How do you cover a patch of exposed aromatic and aliphatic side chains while also satisfying the arginines, amides and backbone groups scattered among them? That is the problem posed by our target, a reverse transcriptase zinc-binding domain-containing protein from Solanaceae. Every structure and outcome here is a computed prediction, untested by experiment.

Here is the target: MYIAAKSQFQKVTWKNLVLGDVTIPRHLFILWLALNQRLATVDRLAKWKIDVPKECVLCTSQKEETLDHLFFECAYARSIWAALVGWLKEKHNVGSWEQELKWLIKRTNNSRPRAQVLTFLFAATIYYTWMERNKRRFQNQCITYAERVREIALQLHIKGQNMSKWKSMLEQLNRYSSGNNV

And here is the starting minibinder, 66 residues long: MKKNYSKNAIKALAAYYIQFYEDFDDPDSKEKILKKVKEEEGDKMTDENFEFFKKALEKVKKLILQ

Structure prediction before any mutation:
């Protein structure tokens, strides 16, 4: 994390989501852009006179692509996050961007494994949703939300190979995945 | 098969590549972005699209980083 980026976090309630050392750096940067309302969604591109098709490409609602639509009015992104939260056995209904941030801040203000894993999974959800949006707008690739969930779960286990504090939790999550994996 | 992207589509693509790959501590970041877009999109972009991408990159970077 650049020093200038860290100084920008002083007055924000979501700083715990970006100051930890557990999130993959490229996921962290995309998360930081989303938290600062800086993702180049179509509504922001339009402000700069860059006119492209407005509809979200991830779902069938035909709603305009905005940050608040992508996270989590959009069924694609909502399904990813709901699956990951459910995998952790959190009893939580995925709401709006503001509601999810509020929910997360309360659960990530510590360095315990569960908080770290929640942060990691949230950042991955933002990253992979944004990546899929680009691939659909500029490539003929469509990856299902379920495959993205599996990909994110794999990334968590890869990260956890070097996280001894996560060992018990990852073993338990592997049993849940294995109960539905096999 | 190559697609004939509009200038606005190329600017939007540039915004994505800046946000996805820019490294503010790397003086070679622009060249790395150009290599990455050629690697990932080169089979889909005309030479004209790629030259416009190069020209648009710095202007779009200023727009999205201000």
């Amino acid at each position: 994390m650049y020093i200038a980026a860290k100084s920008q976090f002083q007055k924000v309630t979501w700083k715990n989501l970006v100051l930890g050392d557990v999130t993959i750096p490229r996921h962290l940067f995309i998360l930081w852009l989303a938290l600062n309302q800086r993702l180049a969604t179509v509504d922001r591109l339009a402000k700069w006179k860059i006119d492209v098709p407005k509809e979200c490409v991830l779902c069938t609602s035909q709603k305009e692509e905005t940050l608040d639509h992508l996270f989590f009015e959009c069924a694609y992104a909502r399904s990813i996050w709901a699956a990951l939260v459910g995998w952790l056995k959190e009893k939580h209904n995925v709401g709006s961007w503001e509601q999810e941030l509020k929910w997360l801040i309360k659960r990530t203000n510590n360095s315990r494994p569960r908080a770290q894993v929640l942060t990691f999974l949230f950042a991955a959800t933002i990253y992979y949703t944004w990546m899929e949006r680009n691939k659909r707008r500029f490539q003929n690739q469509c990856i299902t939300y379920a495959e993205r969930v599996r990909e994110i779960a794999l990334q968590l286990h890869i990260k956890g190979q070097n996280m001894s504090k996560w060992k018990s939790m990852l073993e338990q999550l592997n049993r849940y995945s294995s109960g539905n994996n096999v | 098969m190559k697609k004939n992207y509009s200038k606005n589509a190329i600017k939007a693509l540039a915004a994505y590549y800046i946000q996805f790959y820019e490294d503010f501590d790397d003086p070679d970041s622009k060249e790395k972005i150009l290599k990455k877009v050629k690697e990932e999109e080169g089979d889909k972009m005309t030479d004209e699209n790629f030259e416009f991408f190069k020209k648009a990159l710095e202007k779009v970077k200023k727009l999205i980083l201000q």

The binder's first helix makes most of the contacts. Its Gln19 hydrogen-bonds to the target backbone at Arg38 and Ala40, and its Phe20 lies against the target's Ile30, Tyr127, Trp130 and Met131. The second helix reaches target Gln139, and the third rests on target Trp48. Each candidate is made by editing the best binder so far, which I call the template.

We begin with glycine in place of Glu22, a loop residue with no lasting target contact. The edit appears beneficial to predicted binding. The backbone of Gly22 hydrogen-bonds to target Arg26, and binder Tyr5 settles against target Phe138. Glycine's flexibility probably lets the loop turn toward the arginine. Gly22 joins the template.

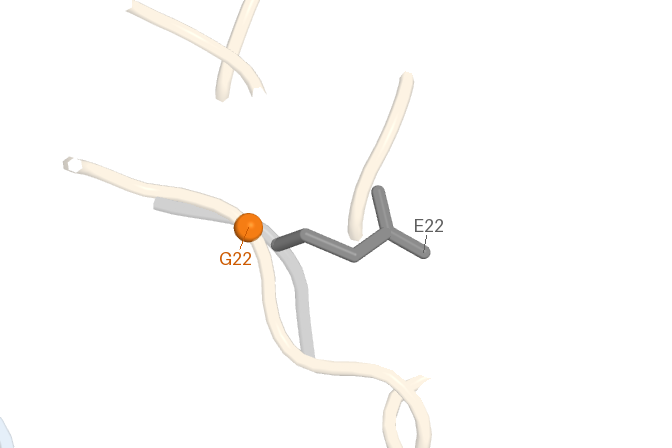
Glycine in place of Glu22, with no target residue near enough to draw; close-ups show old side chains in gray, new ones in orange and target residues in blue. Each close-up shows one of several predicted models, with close polar atoms joined by dashes; only those that persist from model to model count as bonds in the text.

Next come isoleucine in place of Leu13, which lies on target Phe138 from the first helix, and glycine in place of Asp23, a loop residue grazing target Met1. Given these edits, the model would expect diminished binding. Ile13 still meets Phe138, but binder Tyr5 lets go of it, and binder Asn8 loses its hydrogen bond to target Asp51. Either the β-branched side chain or the looser loop might shift the helix.

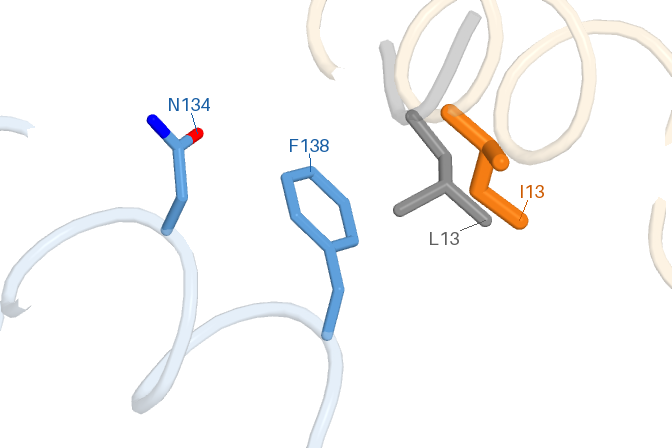
Isoleucine in place of Leu13, beside target Asn134 and Phe138.

Now take leucine in place of Tyr16, methionine in place of Tyr21 and asparagine in place of Glu41. On the first helix, Tyr16 contacts target Trp130, Met131 and Asn134, and Tyr21 brushes Arg26; on the second, Glu41 hydrogen-bonds to target Gln139. The modelled complex binds less tightly than the template's. Leu16 trades Met131 for Phe138, Met21 finds no regular partner, and Asn41 lacks the hydrogen bond, perhaps being too short. We cannot separate their effects.

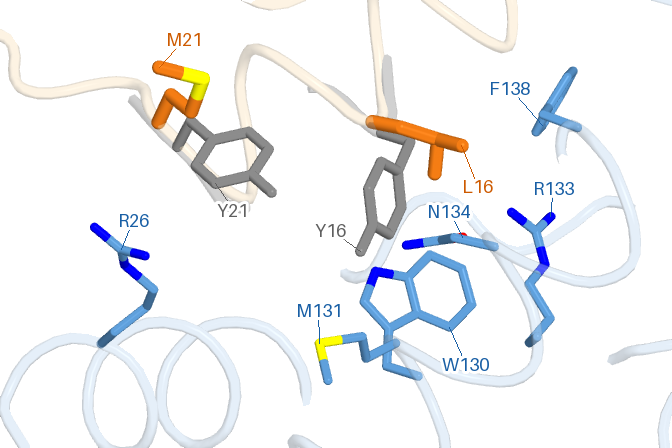
Leucine in place of Tyr16 and methionine in place of Tyr21, with target Arg26, Trp130, Asn134 and Phe138.

This candidate has glycine in place of Tyr16, removing the ring beside target Trp130, and tyrosine in place of Phe24, a loop residue on target Phe29. It is predicted to be a weaker binder. Gly16 only skims target Asn134, and Tyr24 holds no stable contact. Glycine may loosen the helix, though neither edit is tested alone.

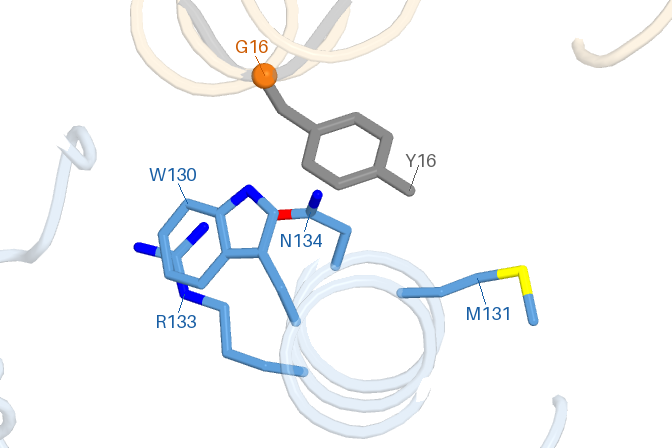
Glycine in place of Tyr16, facing target Trp130, Met131 and Asn134.

Consider glutamate in place of Ala15, a first-helix residue in light contact with target Ala40 and Leu45. Predicted affinity stands far below the template's, and the binder can no longer be placed reliably. A larger, charged group probably finds neither room nor water in this nonpolar corner.

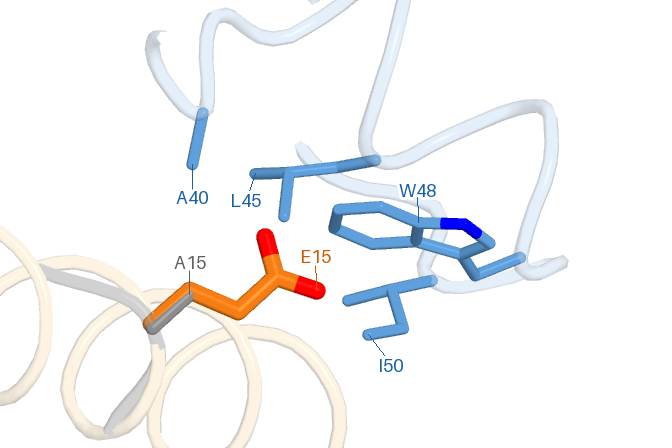
Glutamate in place of Ala15, laid onto the template's pose near target Ala40, Leu45, Trp48 and Ile50.

What about proline in place of Tyr16, our contact with target Trp130, Met131 and Asn134? With it, the binder is predicted to bind far less tightly. No convincing arrangement emerges. Proline lacks the amide hydrogen a helix needs, so it plausibly distorts the main binding helix.

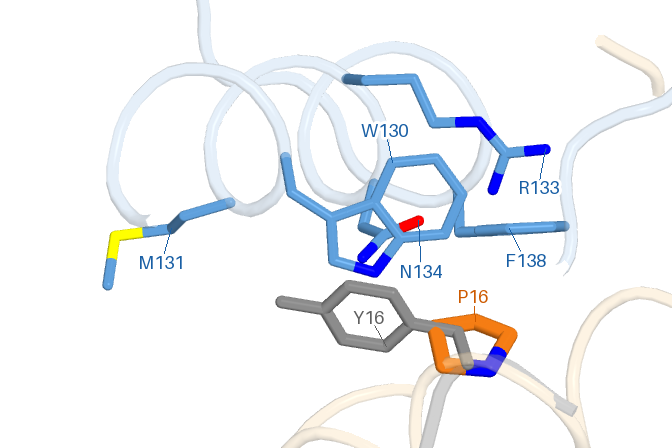
Proline in place of Tyr16, near target Trp130, Asn134 and Phe138.

Facing those same target residues, we have histidine in place of Tyr16. The edit appears detrimental to computed binding, and the binder's placement becomes uncertain. Histidine keeps a ring, but its polarity may suit the tryptophan and methionine opposite poorly.

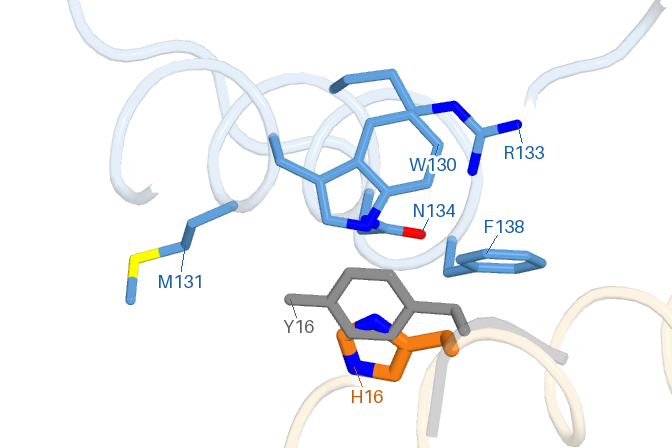
Histidine in place of Tyr16, near target Trp130, Met131 and Asn134.

On the second helix comes tyrosine in place of Lys44, which hydrogen-bonds to the backbone of target Phe138. Given this edit, the model would expect greatly diminished binding. It offers no dependable complex to inspect, but a rigid ring may be unable to stand in for lysine's flexible, charged hydrogen-bond donor.

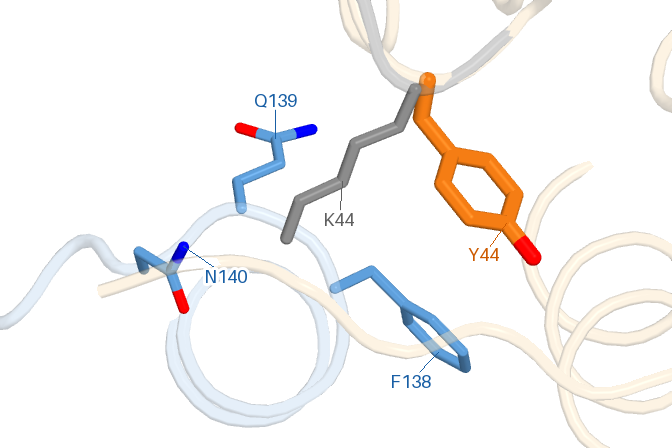
Tyrosine in place of Lys44, laid onto the template's pose by target Phe138, Gln139 and Asn140.

Another candidate combines glutamate in place of Asp23, aspartate in place of Glu40 and glutamine in place of Lys44. The original acids graze target Met1 and Gln139 respectively, and the lysine bonds to the Phe138 backbone. This complex is predicted to bind far less tightly than the template's, with no trustworthy geometry. Losing Lys44 again is suggestive, although the other edits could contribute.

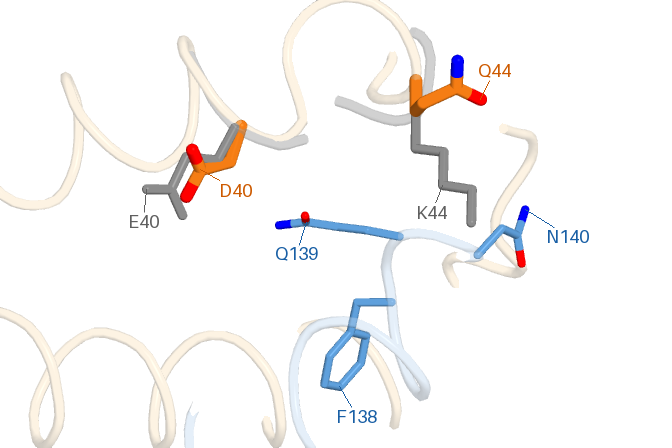
Glutamine in place of Lys44 and aspartate in place of Glu40, laid onto the template's pose by target Phe138, Gln139 and Asn140.

Now we have asparagine in place of Tyr21, which only brushes target Arg26. This variant is expected to be a much weaker binder, and its position on the target is unresolved. So faint a contact hardly explains that; perhaps the tyrosine supports the binder's own fold.

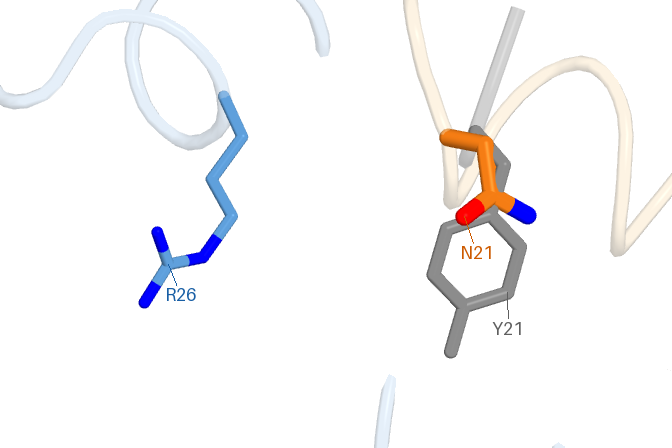
Asparagine in place of Tyr21, beside target Arg26.

Take glutamine in place of Ala9, which skims target Val52 and Phe138 from the first helix, with lysine in place of Leu65, a third-helix residue lacking a regular target partner. Computed affinity stands above the template's. Gln9 remains marginal, while the Lys65 backbone hydrogen-bonds to target Arg38. Binder Glu40 gains a salt bridge to target Lys135, and binder Ala12 and Tyr16 take over from Tyr5 on Phe138. A small resettling of the binder may be responsible. Both edits go forward.

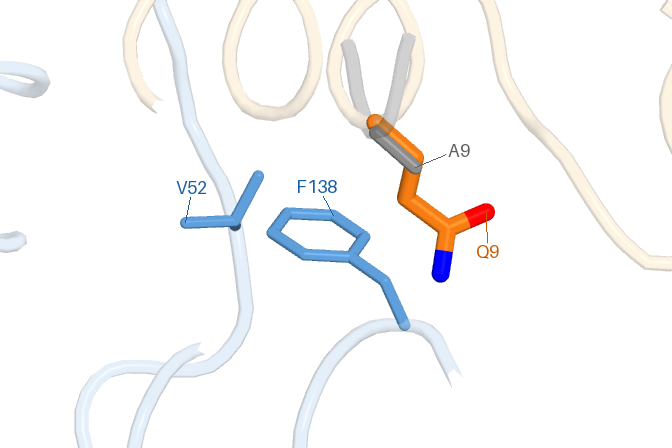
Glutamine in place of Ala9, near target Val52 and Phe138.

Then comes methionine in place of Glu41, the second-helix residue hydrogen-bonded to target Gln139. With it, the modelled binder appears to bind more tightly. Met41 lies against both Phe138 and Gln139, and binder Tyr5 returns to Phe138, although Ala12 and Tyr16 leave that ring and the salt bridge goes. Covering the ring with a flexible, nonpolar chain seems worth more than the old hydrogen bond. The template takes Met41.

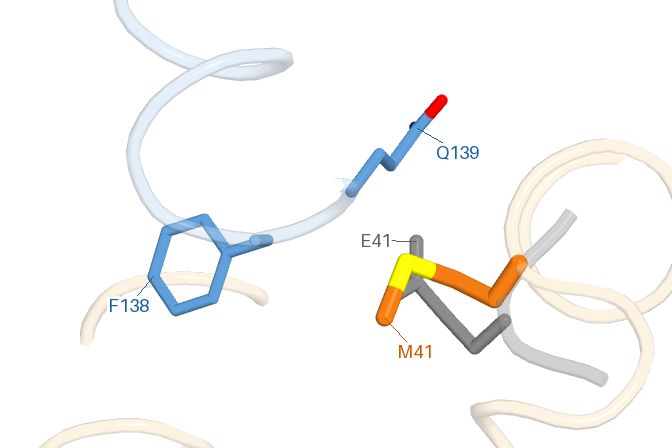
Methionine in place of Glu41, with target Phe138 and Gln139.

Here we combine phenylalanine in place of Gln9, alanine in place of Tyr16 and tyrosine in place of Phe24. Gln9 grazes target Val52 and Phe138, Tyr16 lies on target Trp130, Met131 and Asn134, and Phe24 by now has no lasting contact. The combination appears beneficial to predicted binding. Binder Phe9, Ala12 and Ala16 gather around Phe138 as Tyr5 leaves it. Binder Tyr17 and Glu40 hydrogen-bond to target Gln139, and Tyr24 meets target Phe29 and Leu33. Alanine, small but helix-favoring unlike glycine, may let the helix sit closer. No single edit can claim the gain, and all three are kept.

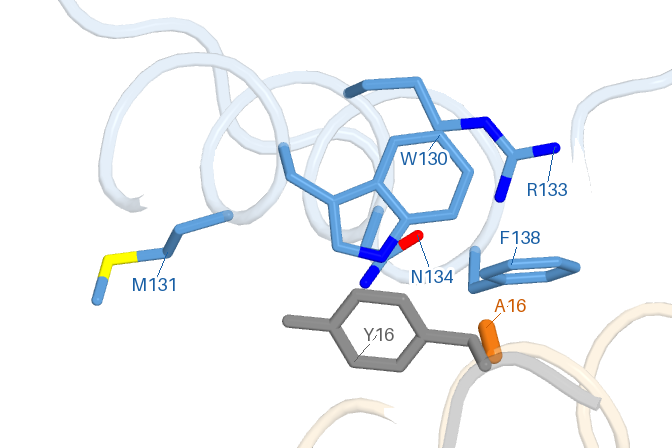
Alanine in place of Tyr16, facing target Trp130, Asn134 and Phe138.

On the third helix we have tyrosine in place of Leu63, which rests on target Trp48. Given this edit, the model would expect essentially unaltered binding. Tyr63 rests on the same tryptophan, suggesting that either side chain supplies enough nonpolar surface. The template keeps leucine.

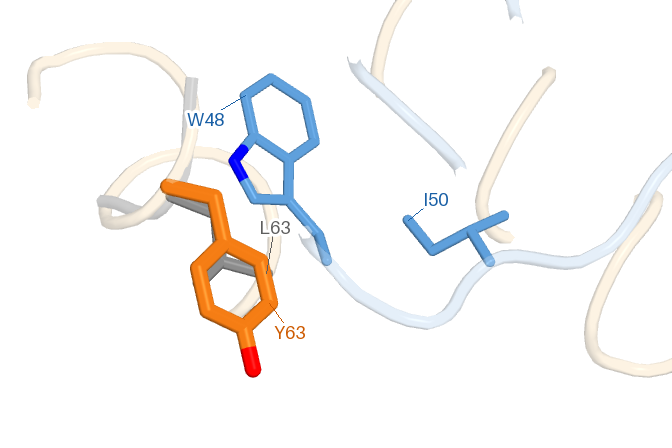
Tyrosine in place of Leu63, beside target Trp48 and Ile50.

Consider leucine in place of Ala16, which sits against target Phe138. The predicted complex binds far less tightly than the template's. Leu16 reaches target Asn134 as well as Phe138, but the hydrogen bonds from binder Tyr17 to target Gln139 and from binder Gly22 to target Arg26 disappear. The extra bulk probably props the helix away from the target.

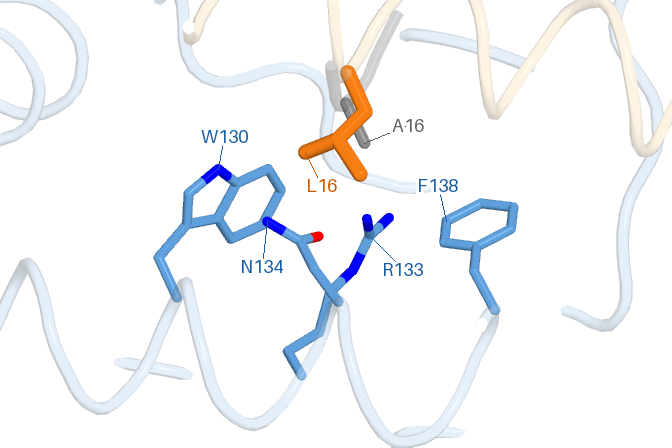
Leucine in place of Ala16, among target Trp130, Arg133, Asn134 and Phe138.

Now take lysine in place of Phe9, histidine in place of Tyr21 and aspartate in place of Glu40. The old residues respectively cover target Phe138, brush Arg26 and hydrogen-bond to Gln139. This candidate is predicted to be a weaker binder. Lys9 still touches Phe138, but binder Ala16 no longer does; His21 has no regular partner, and Asp40 meets Gln139 without a hydrogen bond. Poorer ring coverage and a shorter acid may both matter. The template stays.

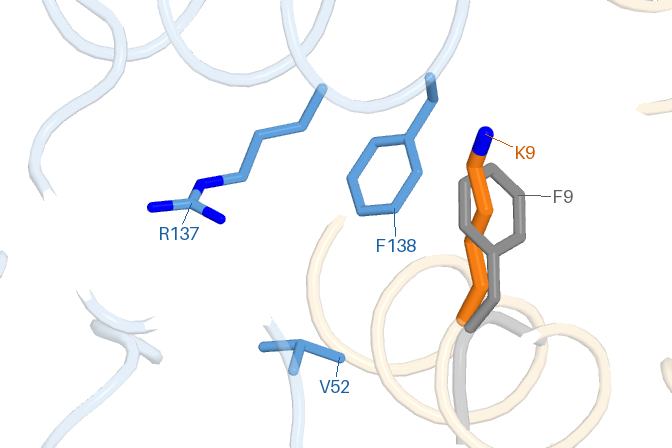
Lysine in place of Phe9, near target Val52, Arg137 and Phe138.

The best design therefore carries Phe9, Ala16, Gly22, Tyr24, Met41 and Lys65. It is predicted to bind far better than the start, with a confidently modelled interface.

Here is its sequence: MKKNYSKNFIKALAAAYIQFYGDYDDPDSKEKILKKVKEEMGDKMTDENFEFFKKALEKVKKLIKQ

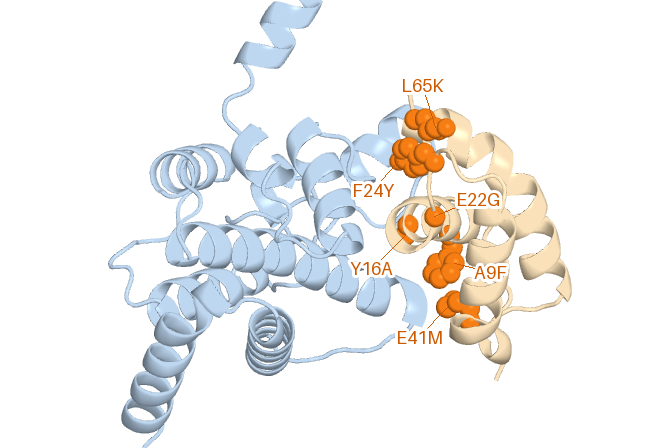
The whole final complex, with the target pale blue, the binder pale orange and side chains that differ from the start as orange spheres.

So what does this target want? The predictions favor a nonpolar enclosure for its Phe138, built from binder Phe9, Leu13 and Met41 with small alanines at 12 and 16. Nearby, they favor hydrogen-bond partners for target Gln139, supplied by binder Tyr17 and Glu40. In the binder's loop, they favor glycine at 22, offering its backbone to target Arg26, and the best design has an aromatic ring at 24 against target Phe29 and Leu33. Remember that Phe9, Ala16 and Tyr24 earn their place as a set.

Target Trp48 takes hydrophobic partners at binder positions 63 and 64, with leucine and tyrosine doing about equally well at 63. Binder Asn8 and Gln19 bond to the target's backbone, Lys11 lies along its Ile50, and Phe20 covers its Tyr127 and Met131, though no candidate tests those four.

On the binder, the predictions argue against glutamate at 15 and against giving up Tyr21 or Lys44. At 16 they disfavor proline and histidine, possibly glycine, and leucine where alanine already fits: a side chain can touch more of the target and still cost its neighbors their hydrogen bonds.